A tryptophan in a loop of the blue light- and temperature-regulated antirepressor YcgF, from Alphaproteobacteria, marked the site addressed by an 89-residue minibinder. Beside it ran the edge of a β-strand, and nearby lay a helix bearing both charged and nonpolar side chains.

Target sequence: MNLTRLVYYSQHNPSMSLGVPDLIATCHRNNAALDVTGFLQFNGHSFLQVLEGGRAEVSSLYNRIVTDPRHLNVILIQCCDVRERMFPGWSMGLHEGMDEQTKKVFLRYFSGNTVNPETIGADSLLAALRDLSREMA

Starting binder: SSKIYEFEAPVSGLDEPVLSDEDKRLSEFRGEDDEKGLNITVAVYKDPEGKVVVVGRFRRRNGGALQVFAPATADGSTVRAELSLPPNQ

Co-folded model of the target and the binder:
């Protein structure tokens, strides 16, 4: 089975209430049914998400995100074939917040802690998200 | 390294069907891990197929939070789950 990794950025639609625990519970069930793993960072304004799985399944989930009214300005950062999952234990991991420890993780890989989806390096972003998934615990 | 948190609690509504295509939140519980400086919230959901799932939210007292998912078992009104942080690979 070939694995596809997709990374995207989006903004939370401020016109819509965000029930993050409820949203993520439903997303977890959908991802688990499709053998999709990943990790989501929400800083209070923006989403950064990694999805890993079969090409059709990852594409289907991305299409749902693009049409979801809770997401605005969806920008694809990376889509490529990979040999292994980066987040194999995370059916839908979520990191929330931009505290001082989180900023320190971002500073390992970037000159600042502001994400610009048009210029951000995908490999550096992936490394930061992987560190967040391991060091927050 | 992983840490395992054991959860067990009575939960209302386990026998009621979920009538939408979204998971239904049944209960929420709070705890702490003082040694790691974490505030912990455990939420219990029932999916449209009748399966019970537990979501743990682990928040540092000064900021960021992680959420993890665990399968759960129910015996009568008692729900049990083990939450690993970070999840095992």
């Amino acid at each position: 089975m070939n694995l596809t990794r997709l990374v995207y950025y989006s903004q939370h639609n401020p016109s819509m209430s965000l029930g993050v625990p409820d949203l993520i519970a439903t997303c977890h069930r959908n991802n688990a049914a499709l053998d999709v793993t990943g990790f989501l960072q929400f800083n209070g304004h923006s989403f950064l998400q990694v999805l890993e799985g079969g090409r059709a399944e990852v594409s289907s989930l991305y299409n749902r995100i693009v049409t979801d009214p809770r997401h605005l300005n969806v920008i694809l950062i990376q889509c490529c074939d990979v040999r292994e999952r980066m987040f194999p234990g995370w059916s839908m991991g979520l990191h929330e917040g931009m505290d001082e420890q989180t900023k320190k993780v971002f500073l390992r890989y970037f000159s600042g802690n502001t994400v610009n989806p048009e210029t951000i390096g995908a490999d550096s972003l992936l490394a930061a998200l992987r560190d967040l998934s391991r060091e927050m615990a | 390294s992983s840490k395992i948190y054991e959860f067990e609690a009575p939960v209302s509504g386990l026998d009621e069907p979920v009538l939408s295509d979204e998971d239904k939140r049944l209960s929420e519980f709070r705890g702490e891990d003082d040694e790691k400086g974490l505030n912990i919230t455990v939420a219990v959901y029932k999916d449209p197929e009748g399966k019970v799932v537990v979501v743990g939210r682990f928040r540092r007292r000064n900021g960021g939070a992680l959420q993890v998912f665990a399968p759960a078992t129910a015996d009568g009104s008692t729900v049990r789950a083990e939450l690993s942080l970070p999840p095992n690979q």

Nothing was tested at the bench, and all structures and effects on binding described here were a model's predictions.

In the starting complex, the binder's fifth strand paired with the target's strand through backbone hydrogen bonds to Leu94 and Glu96, and laid side chains against target Trp90. Arginines on the fourth strand reached target Glu96 and Asp99, while the third strand and its neighbors met the target helix around Asp22 and Arg29. This design served as the current lead until a variant surpassed it.

The first step changed binder Phe69 to Ser, removing a ring that rested on Ile24, Ala25 and His28 of the target helix. The edit was disfavored by the calculation. No reliable pose emerged, probably because a small hydroxyl side chain covered this largely nonpolar patch poorly.

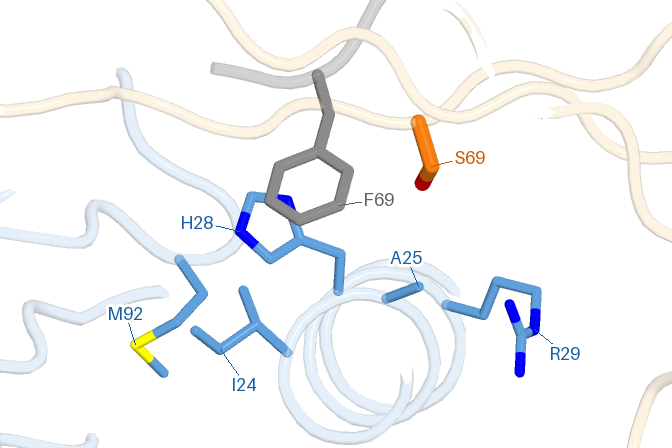
Phe69 to Ser, with the old side chain in gray, the new one in orange, and target residues including Ile24, Ala25 and His28 in blue. The close-ups each come from a single predicted structure, whose polar contacts are dashed; the text follows the consensus of the predictions, so the two can differ.

Next came Ala65 to Pro together with Leu85 to Ile. The alanine's backbone was hydrogen-bonded to that of target Glu96, whereas the leucine only grazed target Ala137. The pair underperformed in silico and could not be placed with confidence. Proline lacks an amide hydrogen and may have disrupted the strand pairing, although neither edit was tried alone.

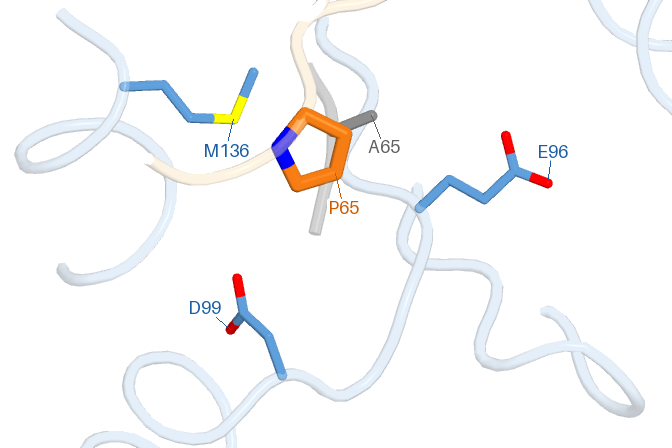
Ala65 to Pro, near target Glu96, Asp99 and Met136.

Ala65 to Tyr, at the same position opposite target Glu96, was disfavored by the calculation. The binding geometry became uncertain. Since tyrosine retains an ordinary backbone, its bulk was the more plausible difficulty.

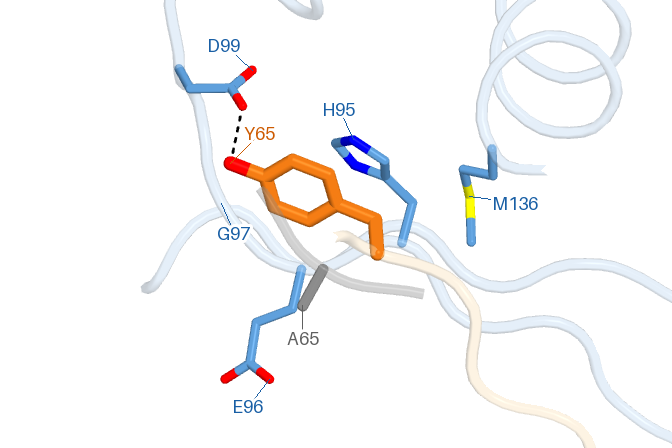
Ala65 to Tyr, beside target His95, Glu96, Gly97 and Asp99.

Binder Val68, which lay against target Trp90, was then changed to Trp. This variant underperformed the current lead in silico. It gave no dependable pose, suggesting that an indole was too large for the space that valine occupied.

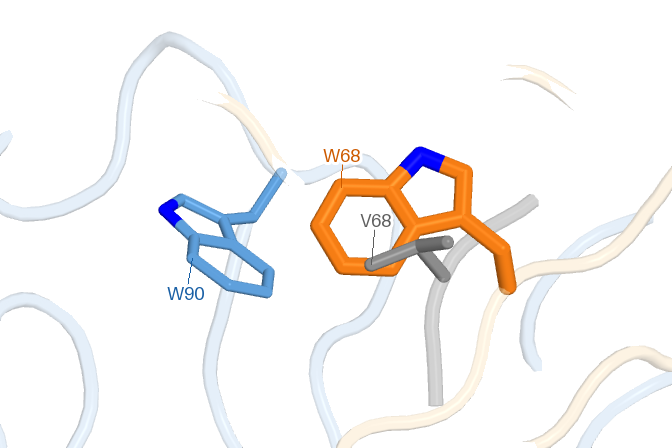
Val68 to Trp, with target Trp90.

The following step combined Glu22 to Arg with Tyr45 to His. Binder Glu22 had only skimmed target Thr26 and Arg29, but Tyr45 had hydrogen-bonded to target Asp22 and leaned on Ala25. The calculation disfavored the combination and left its placement unresolved. The shorter histidine may have failed to reach tyrosine's partners, or the new arginine may have been repelled by target Arg29.

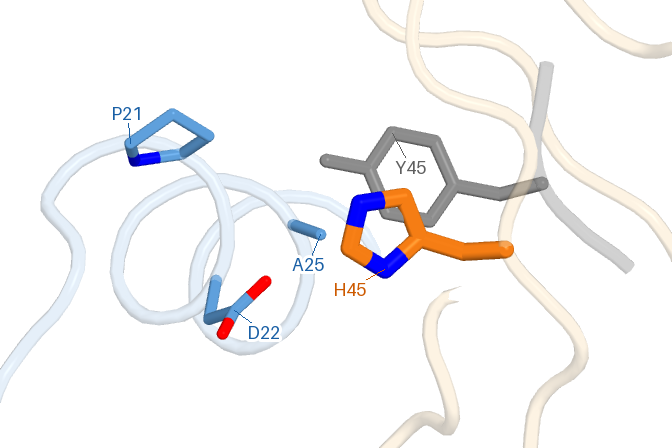
Tyr45 to His, facing target Pro21, Asp22 and Ala25.

Gly63 to Lys added a side chain where the binder made only glancing contact with target Asp99. It underperformed in silico. Without a trustworthy pose, no salt bridge could be assigned; perhaps the backbone needed glycine's flexibility, or there was little room.

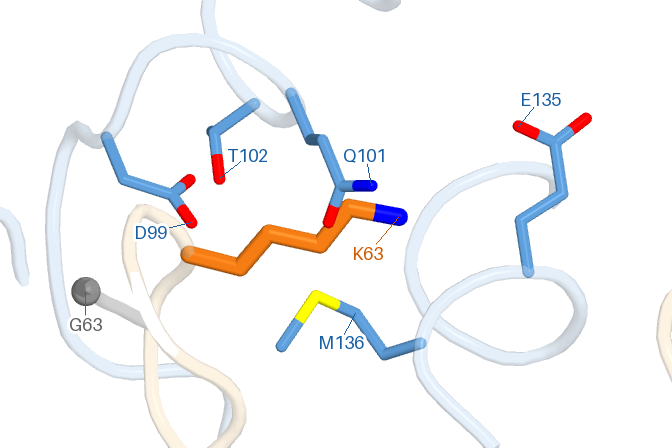
Gly63 to Lys, overlaid on the earlier design's pose near target Asp99, Gln101 and Thr102.

Arg60 to Lys was made alongside Leu66 to Ser. The arginine had formed a salt bridge with target Asp99 and hydrogen bonds to Gln101 and Thr102, and the leucine had nestled among target Phe39, Trp90, His95 and Met136. The variant was disfavored by the calculation, with no convincing complex. Either edit could have been responsible, as lysine offers fewer hydrogen-bond donors and serine gives up nonpolar surface.

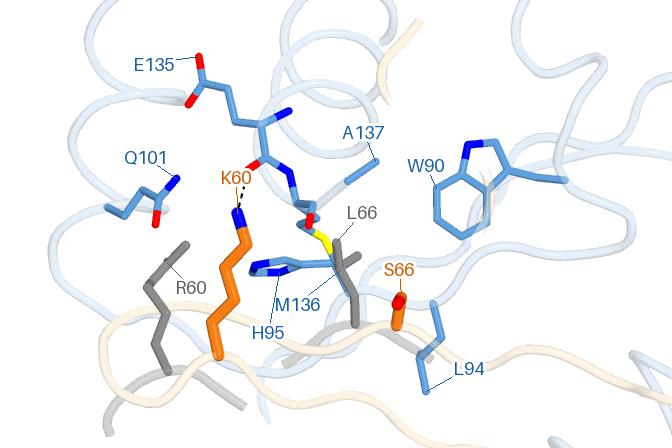
Arg60 to Lys and Leu66 to Ser, among target Trp90, His95, Gln101 and Met136.

Gly63 to Lys, near target Asp99, was then paired with Pro87 to Ile, whose original ring sat against target Trp90. Together they underperformed in silico, and their pose was uncertain. Because the lysine had been unfavorable alone, the result said little about isoleucine except that it did not compensate.

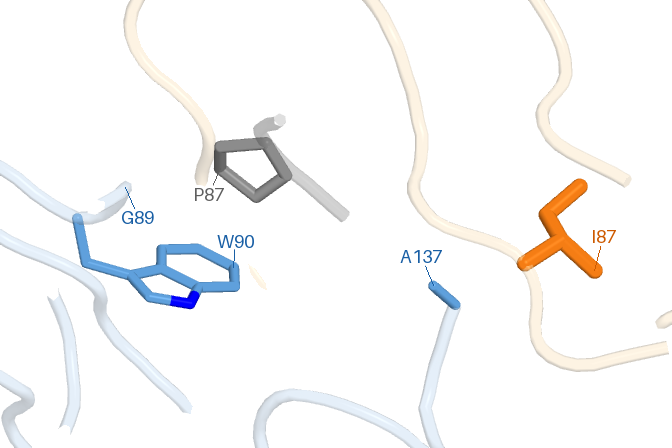
Pro87 to Ile, overlaid on the earlier design's pose beside target Gly89, Trp90 and Ala137.

Another step joined Gln67 to Val with Pro86 to Asp. The glutamine had touched target Leu94 and paired with its backbone, while the proline had merely brushed target Trp90 and Ser133. The calculation favored this variant, which became the current lead with both edits carried forward. Val67 kept the Leu94 interactions and reached target Ile24, whereas Asp86 scarcely met target Ala137. Elsewhere, binder Val55 gained contact with target Ala25, and Arg60 lost its hydrogen bond to target Thr102. A β-branched, nonpolar residue suits both a strand and such hydrophobic neighbors, which offered a plausible explanation, though the two edits were not separated.

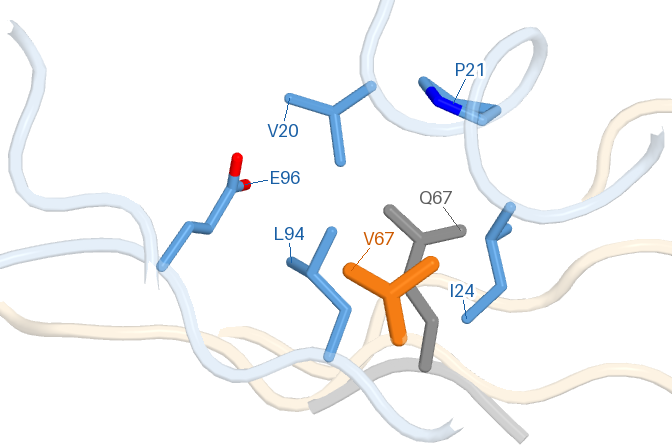
Gln67 to Val, among target Val20, Ile24, Leu94 and Glu96.

On this background, Ala65 was changed to Leu. The alanine now lay against target Glu96 as well as pairing with its backbone. The variant underperformed in silico by a wide margin and had no reliable pose. Taken with the tyrosine and proline variants, this suggested a position that needed both a small side chain and a normal backbone amide.

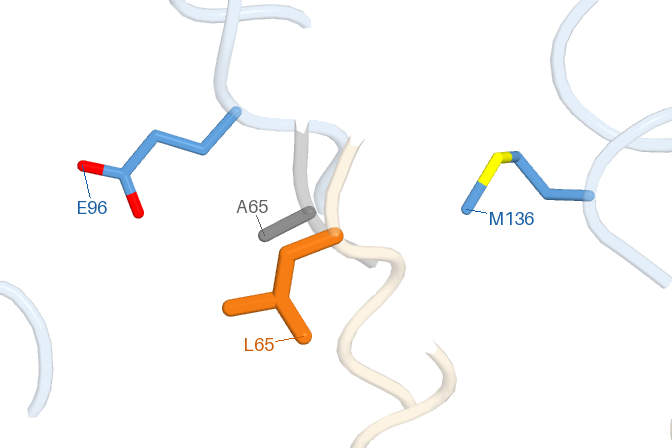
Ala65 to Leu, with target Glu96 and Met136.

Arg57 to Ile replaced a salt-bridge partner of target Glu96. The calculation strongly disfavored it, and the binder could no longer be confidently positioned. Loss of the charge pair was the likely cause, even though binder Arg59, another partner of that glutamate, remained.

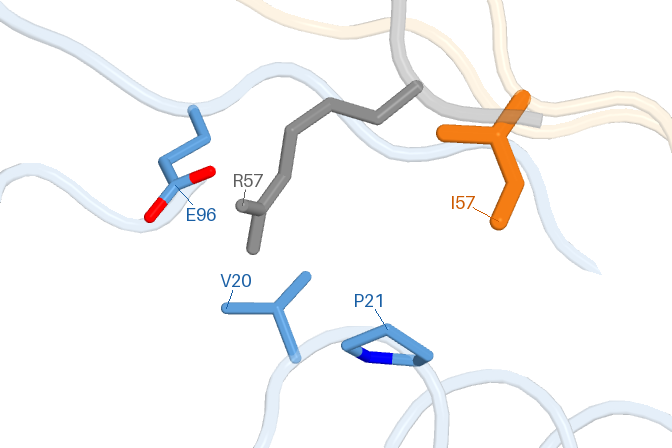
Arg57 to Ile, near target Val20, Pro21 and Glu96.

Arg25 to Tyr replaced a salt-bridge partner of target Asp22. This variant performed about as well as the current lead in silico and was not retained. The tyrosine found no lasting contact, and hydrogen bonds from binder Tyr45 to the target Pro21 backbone and from binder Arg60 to target Gln101 disappeared. This salt bridge apparently mattered less than the one made by Arg57.

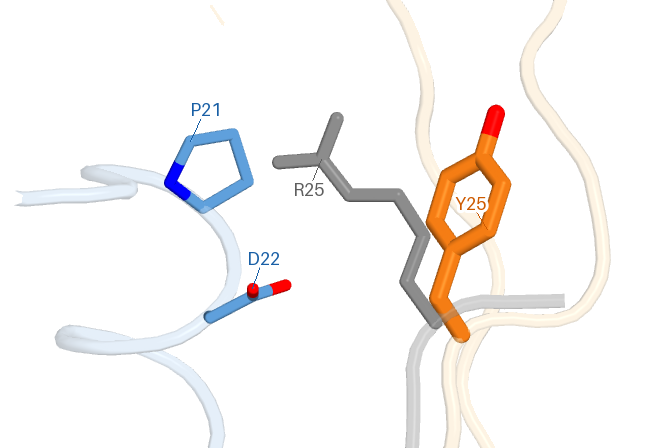
Arg25 to Tyr, beside target Pro21 and Asp22.

Pro48, a binder loop residue resting on target Arg29, was changed to Lys. The calculation was essentially indifferent, so the current lead stood. Lysine made no persistent contact, and binder Asp23 ceased to touch target Ala25, implying that these peripheral contacts contributed little.

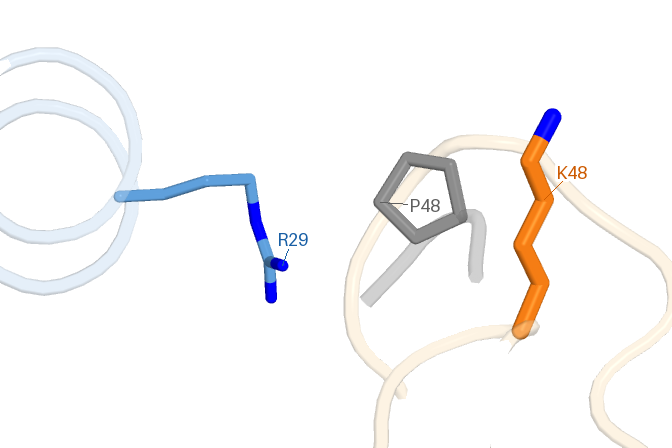
Pro48 to Lys, with target Arg29.

Tyr45 to Val altered a residue that covered target Pro21, Asp22 and Ala25, with hydrogen bonds to the helix backbone and the Asp22 side chain. The edit was heavily disfavored by the calculation. No credible pose remained. Valine has neither the ring nor the hydroxyl, and the earlier histidine variant was also consistent with a need for tyrosine's full reach.

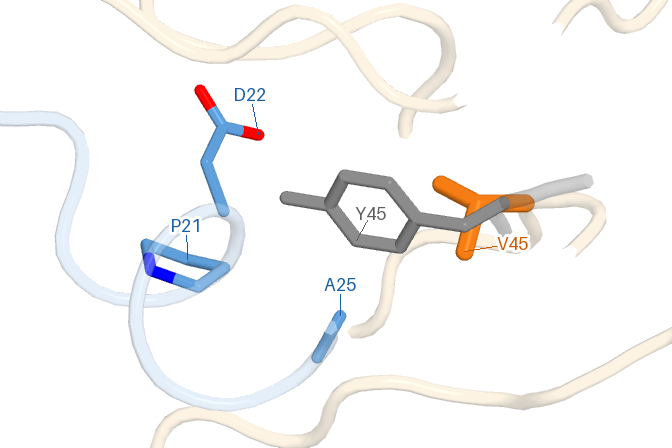
Tyr45 to Val, overlaid on the earlier design's pose against target Pro21, Asp22 and Ala25.

Pro87 to Asn revisited the binder loop beside target Trp90. It roughly matched the current lead in silico and was not carried forward. Asparagine touched target Phe87 and Trp90 and made a backbone hydrogen bond with Gly89, while binder Arg60 lost its bond to target Gln101. The gains and the loss may have offset each other.

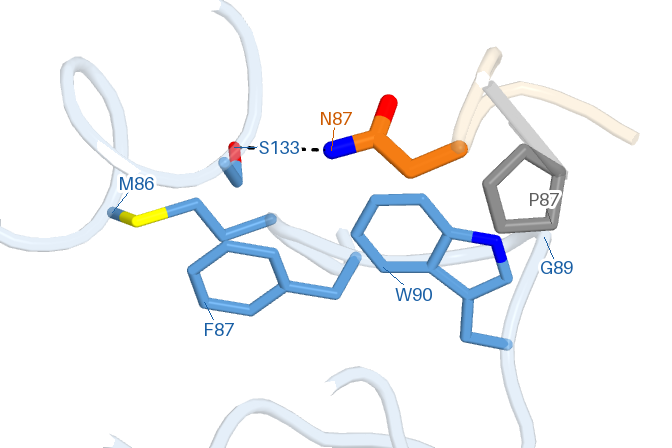
Pro87 to Asn, with the old binder overlaid on the new pose near target Phe87, Gly89 and Trp90.

Asp23 to His was combined with Leu66 to Val. The aspartate had touched target Ala25 and formed a salt bridge with Arg29, and the leucine had contacted target Phe39 and Trp90. The pair underperformed in silico, leaving the geometry in doubt. The lost charge, the shorter nonpolar side chain or both could have accounted for this.

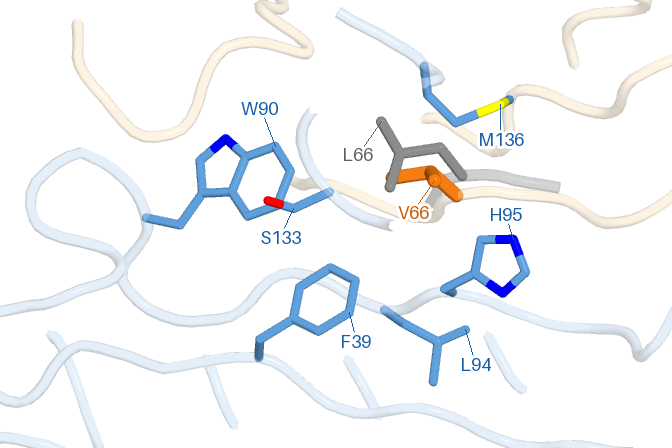
Leu66 to Val, among target Phe39, Trp90, His95 and Met136.

Leu38 to Glu came with Asp47 to Asn. Binder Leu38 had been at the fringe of target Met136, and Asp47 had lain against target Arg29. The calculation disfavored this variant sharply and yielded no firm placement. Neutralizing an acid beside arginine could have been costly, as could putting a charge in place of a strand leucine, but the effects were not distinguished.

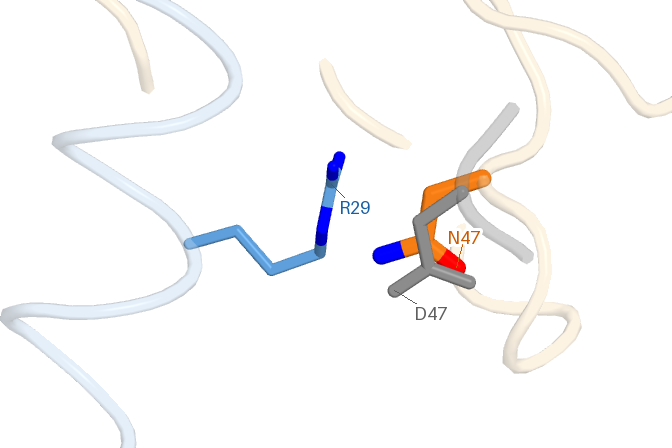
Asp47 to Asn, with target Arg29.

Ala43 to Tyr enlarged a third-strand residue that had no consistent contact with the target. The variant outperformed the current lead in silico and took its place. The new ring reached target Pro21, probably benefiting from the favorable packing of an aromatic face against proline.

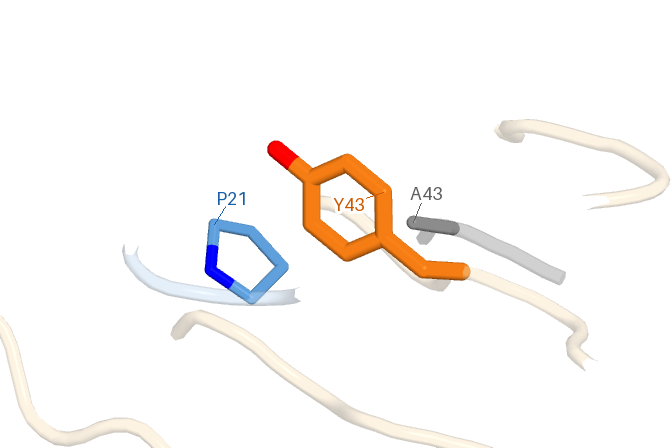
Ala43 to Tyr, with target Pro21.

Gly64 to Ser was then made together with Phe69 to Pro. The glycine backbone had hydrogen-bonded to target Asp99, and in the current lead the phenylalanine touched target His28, Trp90 and Ser91. The pair was strongly favored by the calculation, and both edits were kept. Ser64 preserved the backbone bond, added hydrogen bonds to target Asp99 and Thr102, and lay against His95. Pro69 fitted against target Ile24, His28 and Met92. Binder Val67 also gained contact with target Glu96, as did Leu85 with target Ala137. The hydroxyl plausibly suited its polar surroundings, while proline, unlike the earlier serine at position 69, offered a compact nonpolar surface. Neither edit could be given the credit alone.

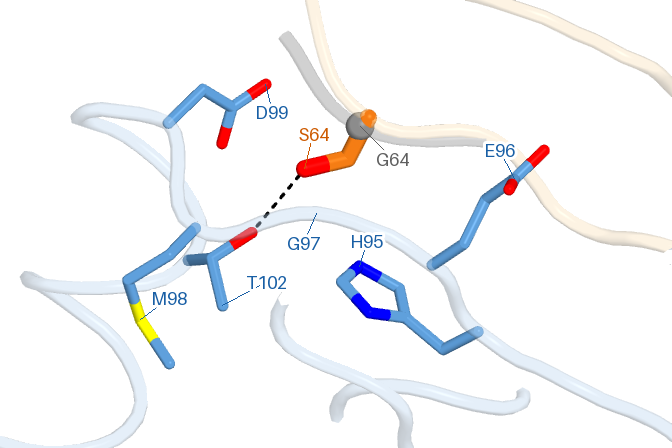
Gly64 to Ser, among target His95, Asp99 and Thr102.

This variant was the best of the series and far outperformed the start in silico. It carried Ala43 to Tyr, Gly64 to Ser, Gln67 to Val, Phe69 to Pro and Pro86 to Asp.

Final binder: SSKIYEFEAPVSGLDEPVLSDEDKRLSEFRGEDDEKGLNITVYVYKDPEGKVVVVGRFRRRNGSALVVPAPATADGSTVRAELSLDPNQ

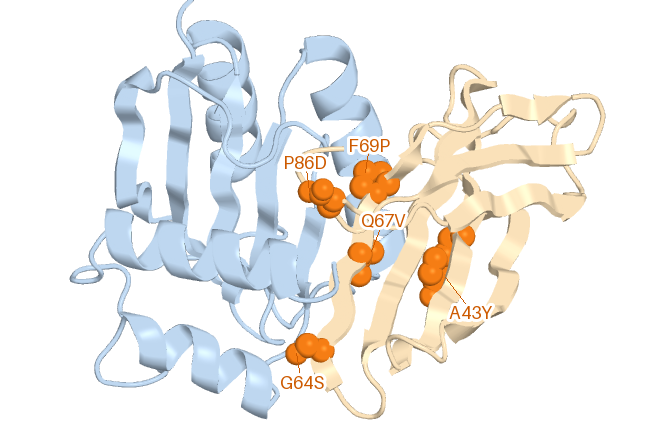
The whole final complex, with the target in pale blue, the binder in pale orange, and side chains that differ from the start as orange spheres.

The predictions favored a binder that paired a strand with target Leu94 and Glu96 and fitted closely sized side chains along it. That meant alanine at binder position 65, leucine at 66 against target Phe39 and Trp90, and valine at 68 against Trp90. The best design added a small hydrogen-bonding residue at 64 and compact nonpolar residues at 67 and 69, although each arrived with a second edit. Against the target helix, the predictions favored tyrosines at 43 and 45. They also favored Arg57 opposite target Glu96 and, less certainly, Arg60 near target Asp99 and acids at 23 and 47 near target Arg29.

Binder positions 25, 48 and 87 each tolerated a substitution. The edits to avoid, by these predictions, were added bulk at 65 or 68, lysine at 63, serine at 69, a shortened side chain at 45 and loss of the positive charge at 57.